The target was the response regulatory domain-containing protein from Chloracidobacterium.

Target sequence: MKRVLVADDDIGIRAVIKSTLGREFEVVTVENGKLALEALQRDPQIACLLLDLDMPEMDGSETYRRLRQMPALADLPVIILTGNTSVQTEVDALRAGVVTYFRKPFSPGQLLSIVKATTRQRP

Starting minibinder sequence: QPRRYRTLRFPSTTAFEMFLQFLIENAYDIEDISEYFKDYFEFFREELGDDDGDDDDDYYYYLGEDDYPSLAYAFLNGNYRFENGYFTFELPQ

This is the structural model for those sequences.
Amino acid sequence: MKRVLVADDDIGIRAVIKSTLGREFEVVTVENGKLALEALQRDPQIACLLLDLDMPEMDGSETYRRLRQMPALADLPVIILTGNTSVQTEVDALRAGVVTYFRKPFSPGQLLSIVKATTRQRP
Amino acid sequence: QPRRYRTLRFPSTTAFEMFLQFLIENAYDIEDISEYFKDYFEFFREELGDDDGDDDDDYYYYLGEDDYPSLAYAFLNGNYRFENGYFTFELPQ
């Protein structure tokens, strides 16, 4: 199974993604952006990052900025998970080249479909 | 005998609502539903540990292996409620 990393400080969100995607993906979860970067650097088999923007300490925007500055991670597919954020934040995420965004609450079935399509395109 | 119920409290309702909706749309087999519930609740056990000898046990409540088929049965038959962060489901007689 391909491996997917989830970075979200909400334990409930991590639980729902792990339980709903876990039949088709090896889901790895972390609770903040620093741990996300560490996991990505340790594990080149991570095929997709699901990234919450609203994390404490190192937020998702800073996490995204840092990972794109790393050559090994520059092409890693990223899907944004977001709370009730402004339309501008969503526009900015798309301009930054993320695959797509999901506003919370989201459909785990739709997330699963997008992750399958996204990771199928990466050999 | 009176119907028996279990009630679990969730501080954040959004994720559990998403989970229940996923089950409604994608699962209709007792075995699959049992495994989804098991995976969901066991994640909390792994993340939070067993270190709460104090009050708010409802959102850390431990379901044993034998509870998940009963929960799945209740879910499949619509014998549950999820309101205001409280998930209530009927136990078998």

All structures and binding outcomes described here were computed, with no affinity measurements behind them.

The first design combined D39→V and Y40→L in the binder's second helix. D39 had touched target S19 and formed a salt bridge with R23, while Y40 had covered target A15, V16 and S19. Predicted affinity increased, and this design became the parent. V39 traded the salt bridge for contact with target K18 and kept S19, and L40 retained the tyrosine's partners. Hydrogen bonds appeared from binder S12 to target D10 and, through backbone, between binder Y36 and target S19. Less polar side chains may have suited this face of the target helix, although neither mutation was tested alone.

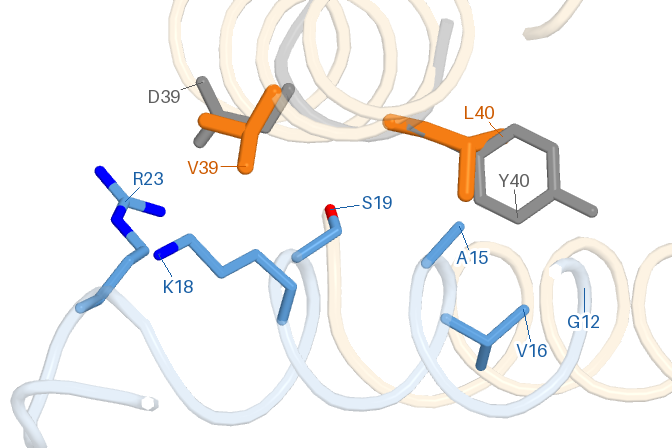
Y40→L and D39→V near target A15, V16, K18, S19 and R23, with old side chains gray, new ones orange and target residues blue. Each close-up shows one of several predicted models, with close polar atoms joined by dashes; the description keeps to bonds found in a majority of the models.

A15→E and Y36→L were tested next. Binder A15, in the first helix, had rested against target G12 and I13, and Y36, in the second, against S19, T20 and R23. The modelled interface deteriorated sharply. The pose shifted, and neither new residue held a stable contact. Glutamate probably fitted poorly in the tight, nonpolar space around the alanine, and leucine may have lacked the tyrosine's reach.

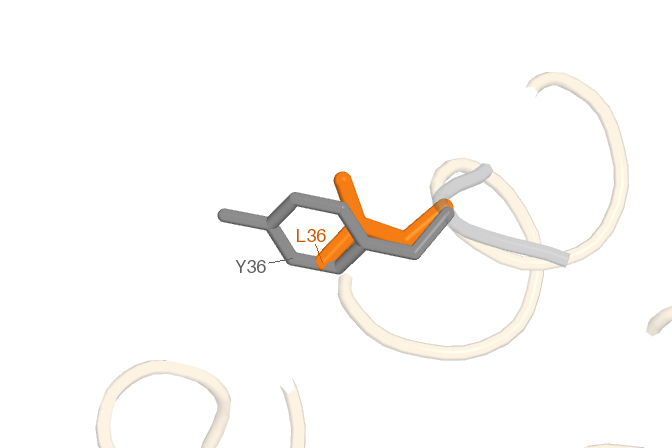
Y36→L, with the old binder laid onto the new pose and no target residue near enough to draw.

Another design paired E25→K with L40→F. Binder E25, in the first helix, had only grazed target S107, whereas L40 had lain over A15, V16 and S19. Predicted affinity was essentially unchanged, and the parent was kept. K25 made no lasting contact, and F40 still met target A15 and V16 but not S19. Preserving that hydrophobic contact may have been sufficient.

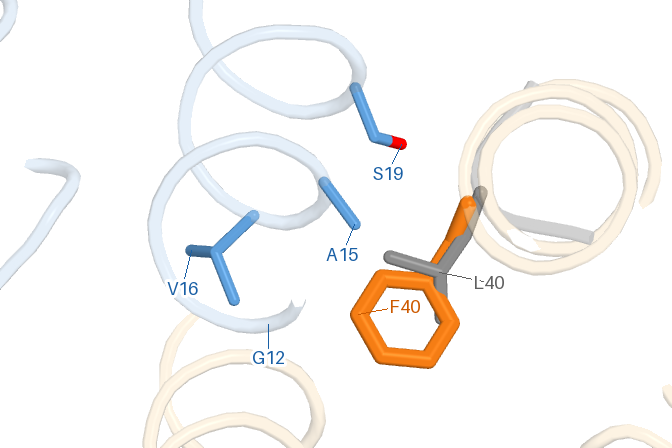
L40→F beside target G12, A15, V16 and S19.

D32→E and F44→L both altered the second helix. D32 had formed a salt bridge with target R23, and F44 had contacted target I11, G12 and A15. This design came out ahead in the prediction and became the new parent. E32 only brushed R23, while L44 kept I11 and A15 but left G12. Leucine may have fitted this nonpolar patch more easily, but the contacts offered no clear explanation for the gain.

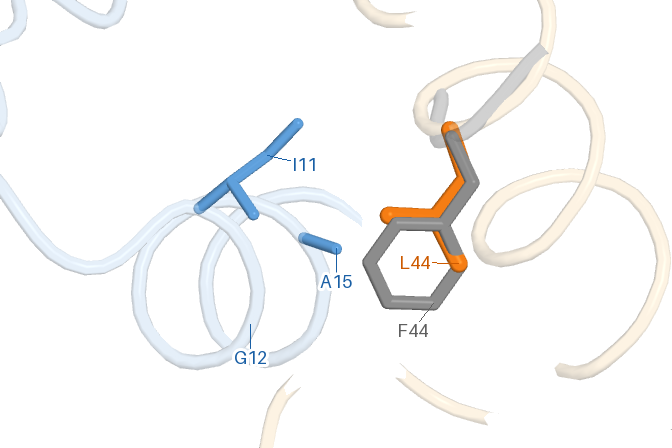
F44→L beside target I11, G12 and A15.

L40→F was then combined with A15→S. In the parent, binder A15 met target G12 and I13, and L40 met target A15, V16 and S19. The two designs performed about equally in silico, so the parent stayed. S15 retained only G12, and F40 again lost S19. Serine's small size probably allowed it to fit where glutamate apparently had not.

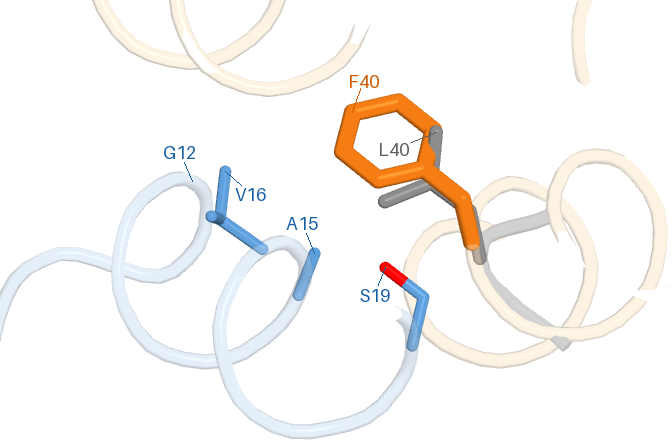
L40→F among target G12, A15, V16 and S19.

F19→E and F43→T replaced an aromatic residue in each binder helix. F19 had touched target V16 and T20, and F43 had spanned R14, A15, K18 and T29. Predicted affinity fell steeply. No reliable binding pose emerged, plausibly because a charge now faced V16 and threonine was too short to replace the ring at position 43.

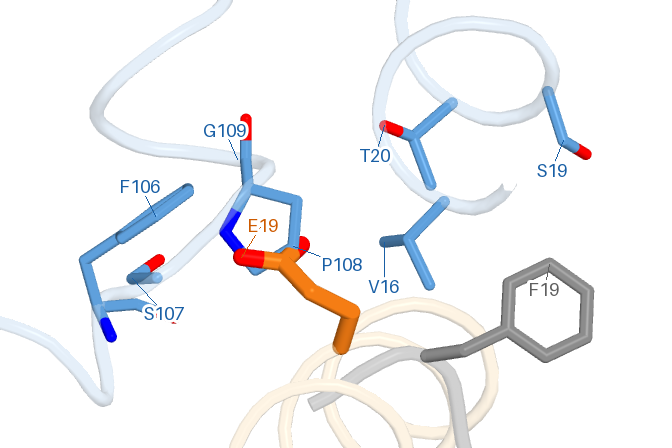
F19→E, laid onto the parent's pose, near target V16, S19, T20 and P108.

The next design carried M18→L and Y36→D. Binder M18, in the first helix, had nestled among target I13, P105, F106 and P108, while Y36 had engaged S19, T20 and R23. It underperformed badly in silico. The complex could not be modelled with confidence. Branched leucine may have fitted the pocket less well than flexible methionine, and aspartate removed the broad tyrosine surface, but their effects could not be separated.

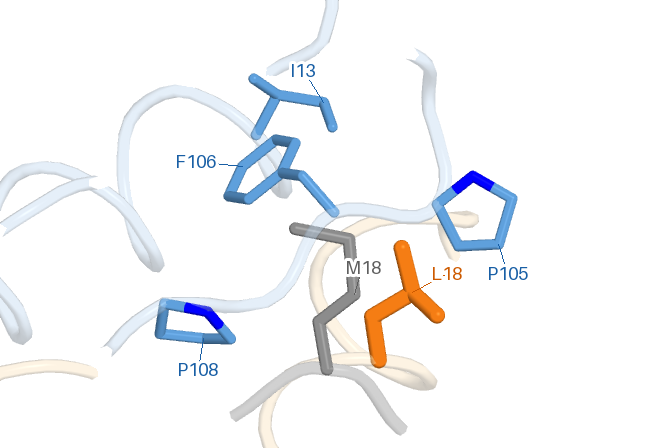
M18→L beside target I13, P105, F106 and P108.

F22→L was paired with the reversion E32→D. Binder F22, in the first helix, had covered target T20, P108 and G109, and E32 had lain at the edge of R23. Predicted affinity decreased. D32 restored the salt bridge, but L22 touched target S19 instead of G109, and binder M18 lost P108. The flat ring may have been needed to seat the helix against the proline and glycine.

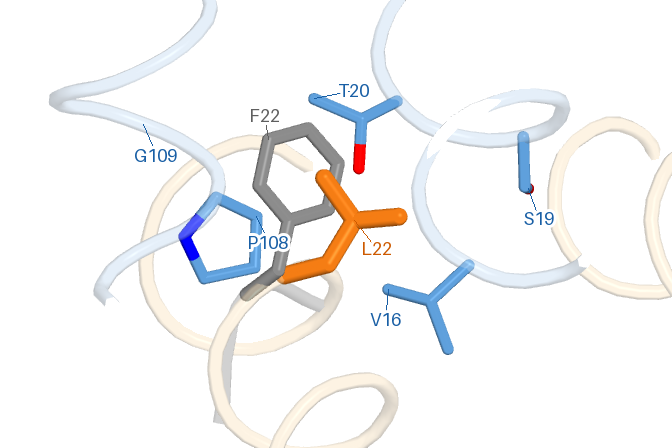
F22→L beside target S19, T20, P108 and G109.

E32→R and L44→I followed, at binder positions that had skimmed target R23 and contacted I11 and A15, respectively. The design came out far behind in the prediction. R32 placed a positive charge near R23, I44 lost I11, and binder M18 and F19 lost P108 and V16, respectively. Repulsion and altered packing may have acted together, though neither was isolated.

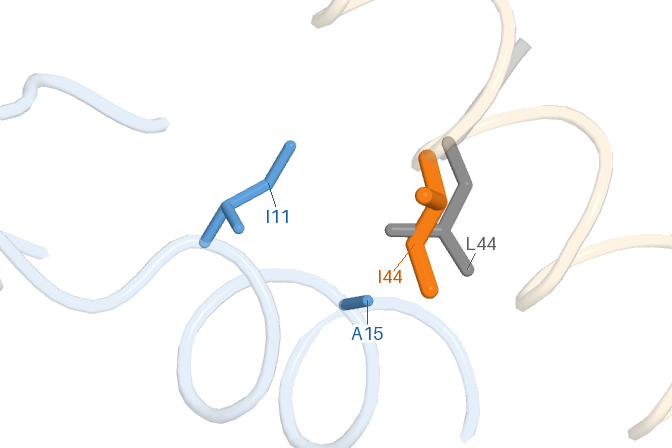
L44→I beside target I11 and A15.

A further design introduced S12→Y and F43→P. Binder S12, in a loop, had hydrogen-bonded to target D10, and F43 had lain across R14, A15, K18 and T29. The modelled interface deteriorated severely. Neither replacement maintained contact with the target. Proline probably disturbed the second helix as well as removing the ring, and tyrosine may have been too long to reproduce the serine's bond.

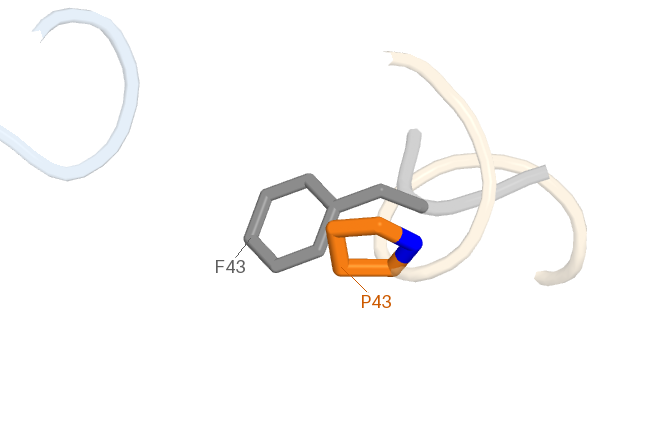
F43→P, with the old binder laid onto the new pose and no target residue within drawing range.

F22→T and F43→W changed the binder rings that had faced target T20, P108 and G109, and target R14, A15, K18 and T29, respectively. A large drop in predicted affinity followed. The prediction yielded no dependable pose. Threonine likely left the P108 patch poorly covered, and tryptophan may have been too bulky, although the first change alone could have accounted for the loss.

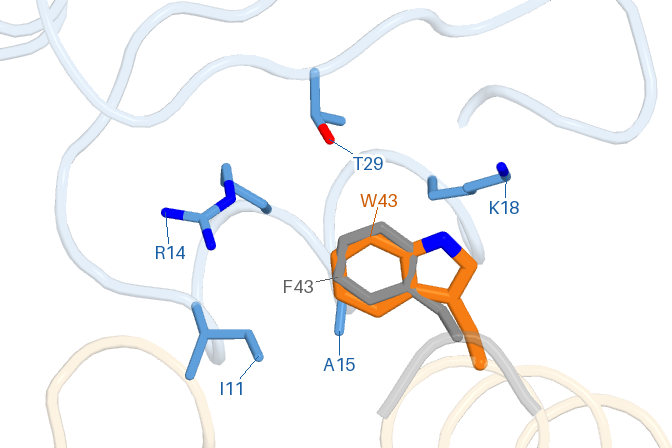
F43→W near target I11, R14, A15, K18 and T29.

T14→N was tested with F22→L, both in the first helix. T14 had touched target P105, and F22 had contacted T20, P108 and G109. This design underperformed the parent in silico by a wide margin. N14 reached target K104 as well as P105, while L22 again lost G109 and binder M18 again lost P108. The repeated pattern suggested that leucine at position 22 unsettled the helix, with asparagine possibly adding to the cost.

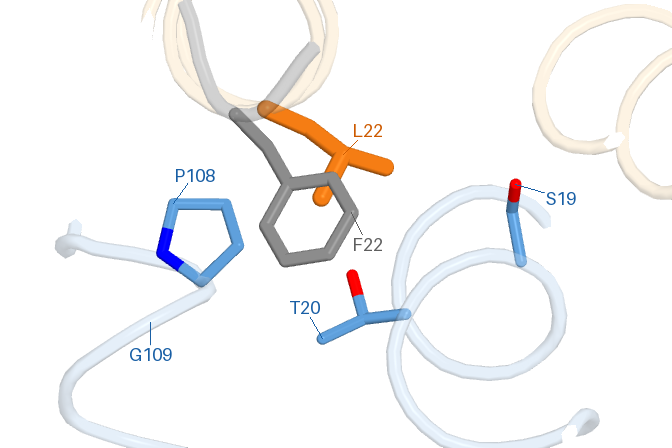
F22→L near target S19, T20, P108 and G109.

E32→K and E47→R reversed two charges on the second helix. E32 had been in marginal contact with target R23, while E47 had touched I11 and formed a salt bridge with R14. Predicted affinity held roughly steady, and the parent was retained. K32 lay against R23, and R47 kept I11 without the salt bridge. Charge pairing at these edges therefore seemed dispensable, making repulsion alone a doubtful explanation for the earlier E32→R result.

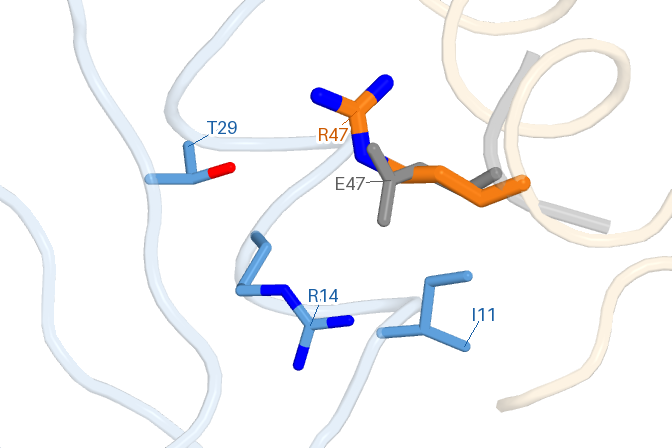
E47→R beside target I11, R14 and T29.

F19→Y was combined with L44→I. Binder F19 had met target V16 and T20, and L44 had met I11 and A15. The design came out about level in the prediction and was not carried forward. Y19 preserved the ring's contacts and added a hydrogen bond to target S19, while I44 again lost I11. Either both mutations were tolerated or a gain at one offset a loss at the other.

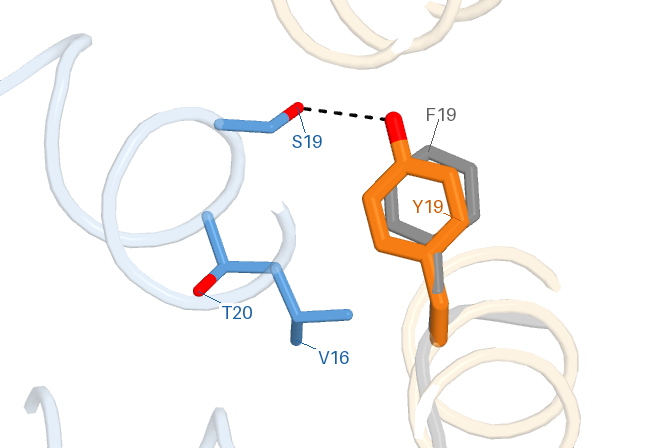
F19→Y beside target V16, S19 and T20.

V39→Q and F43→L altered neighbouring turns of the second helix. V39 had contacted target K18 and S19, and F43 had reached R14, A15, K18 and T29. Predicted affinity fell. Q39 lost K18, and L43 no longer extended to T29. Reduced nonpolar coverage around K18 and T29 was a likely cause.

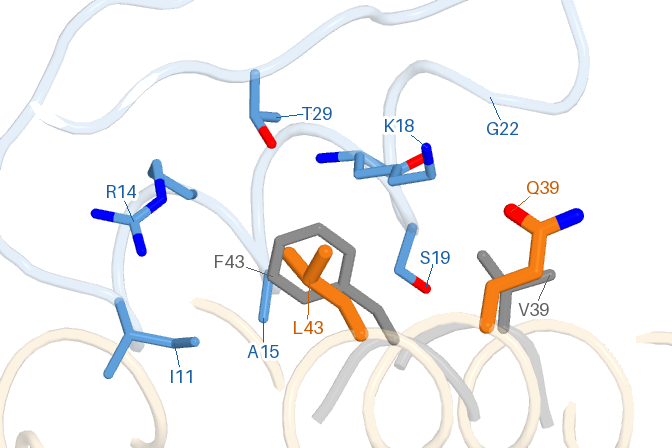
F43→L and V39→Q near target R14, A15, K18, S19 and T29.

E32→L and E35→D changed second-helix residues that had each only grazed target R23. The modelled interface neither improved nor deteriorated appreciably, and the parent remained. L32 rested against R23, and D35 formed a salt bridge with it. Such a bridge, probably exposed to solvent, appeared to add little.

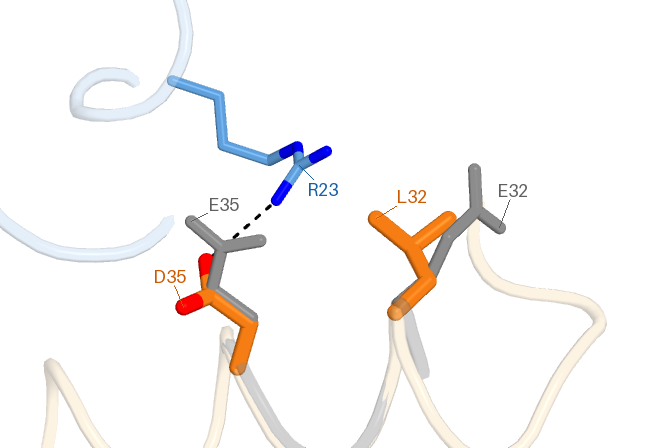
E32→L and E35→D beside target R23.

The best design overall carried D32→E, D39→V, Y40→L and F44→L. It outperformed the starting binder in silico, and its interface was predicted with confidence.

Final sequence: QPRRYRTLRFPSTTAFEMFLQFLIENAYDIEEISEYFKVLFEFLREELGDDDGDDDDDYYYYLGEDDYPSLAYAFLNGNYRFENGYFTFELPQ

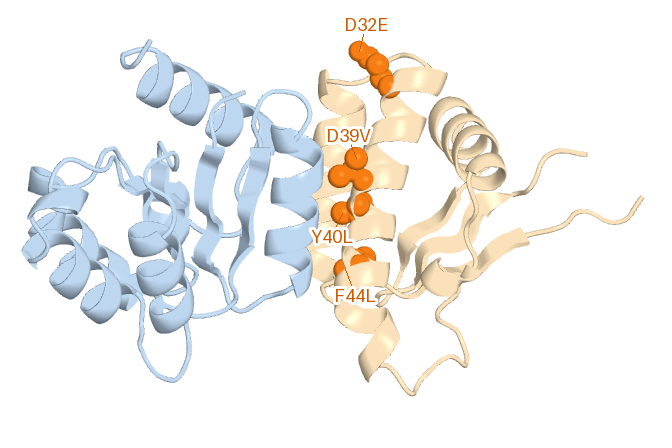
The final complex, with the target pale blue, the binder pale orange and side chains that differ from the start as orange spheres.

The predictions favored a largely hydrophobic binder surface covering the target helix from I11 to T20 and the adjacent P105–G109 patch. Because mutations were always paired, preferences at single positions remained inferences. On the binder's first helix, they pointed to a small residue at 15 against target G12, methionine at 18 among I13, P105, F106 and P108, phenylalanine or tyrosine at 19 over V16, and phenylalanine at 22 against P108 and G109. On the second helix, they favored tyrosine at 36 by target S19 and R23, valine at 39 by K18, leucine or phenylalanine at 40 over A15 and V16, phenylalanine at 43 reaching T29, and leucine at 44 against I11.

Designs scored poorly in silico when they put acidic residues at binder positions 15, 19 or 36, or replaced F22, Y36 or F43, as did those carrying Y12, N14, L18 or R32 alongside another mutation. Salt bridges to target R14 and R23 brought no evident predicted benefit, so the predictions favored preserving the close-fitting nonpolar core over adding charge pairs at its rim.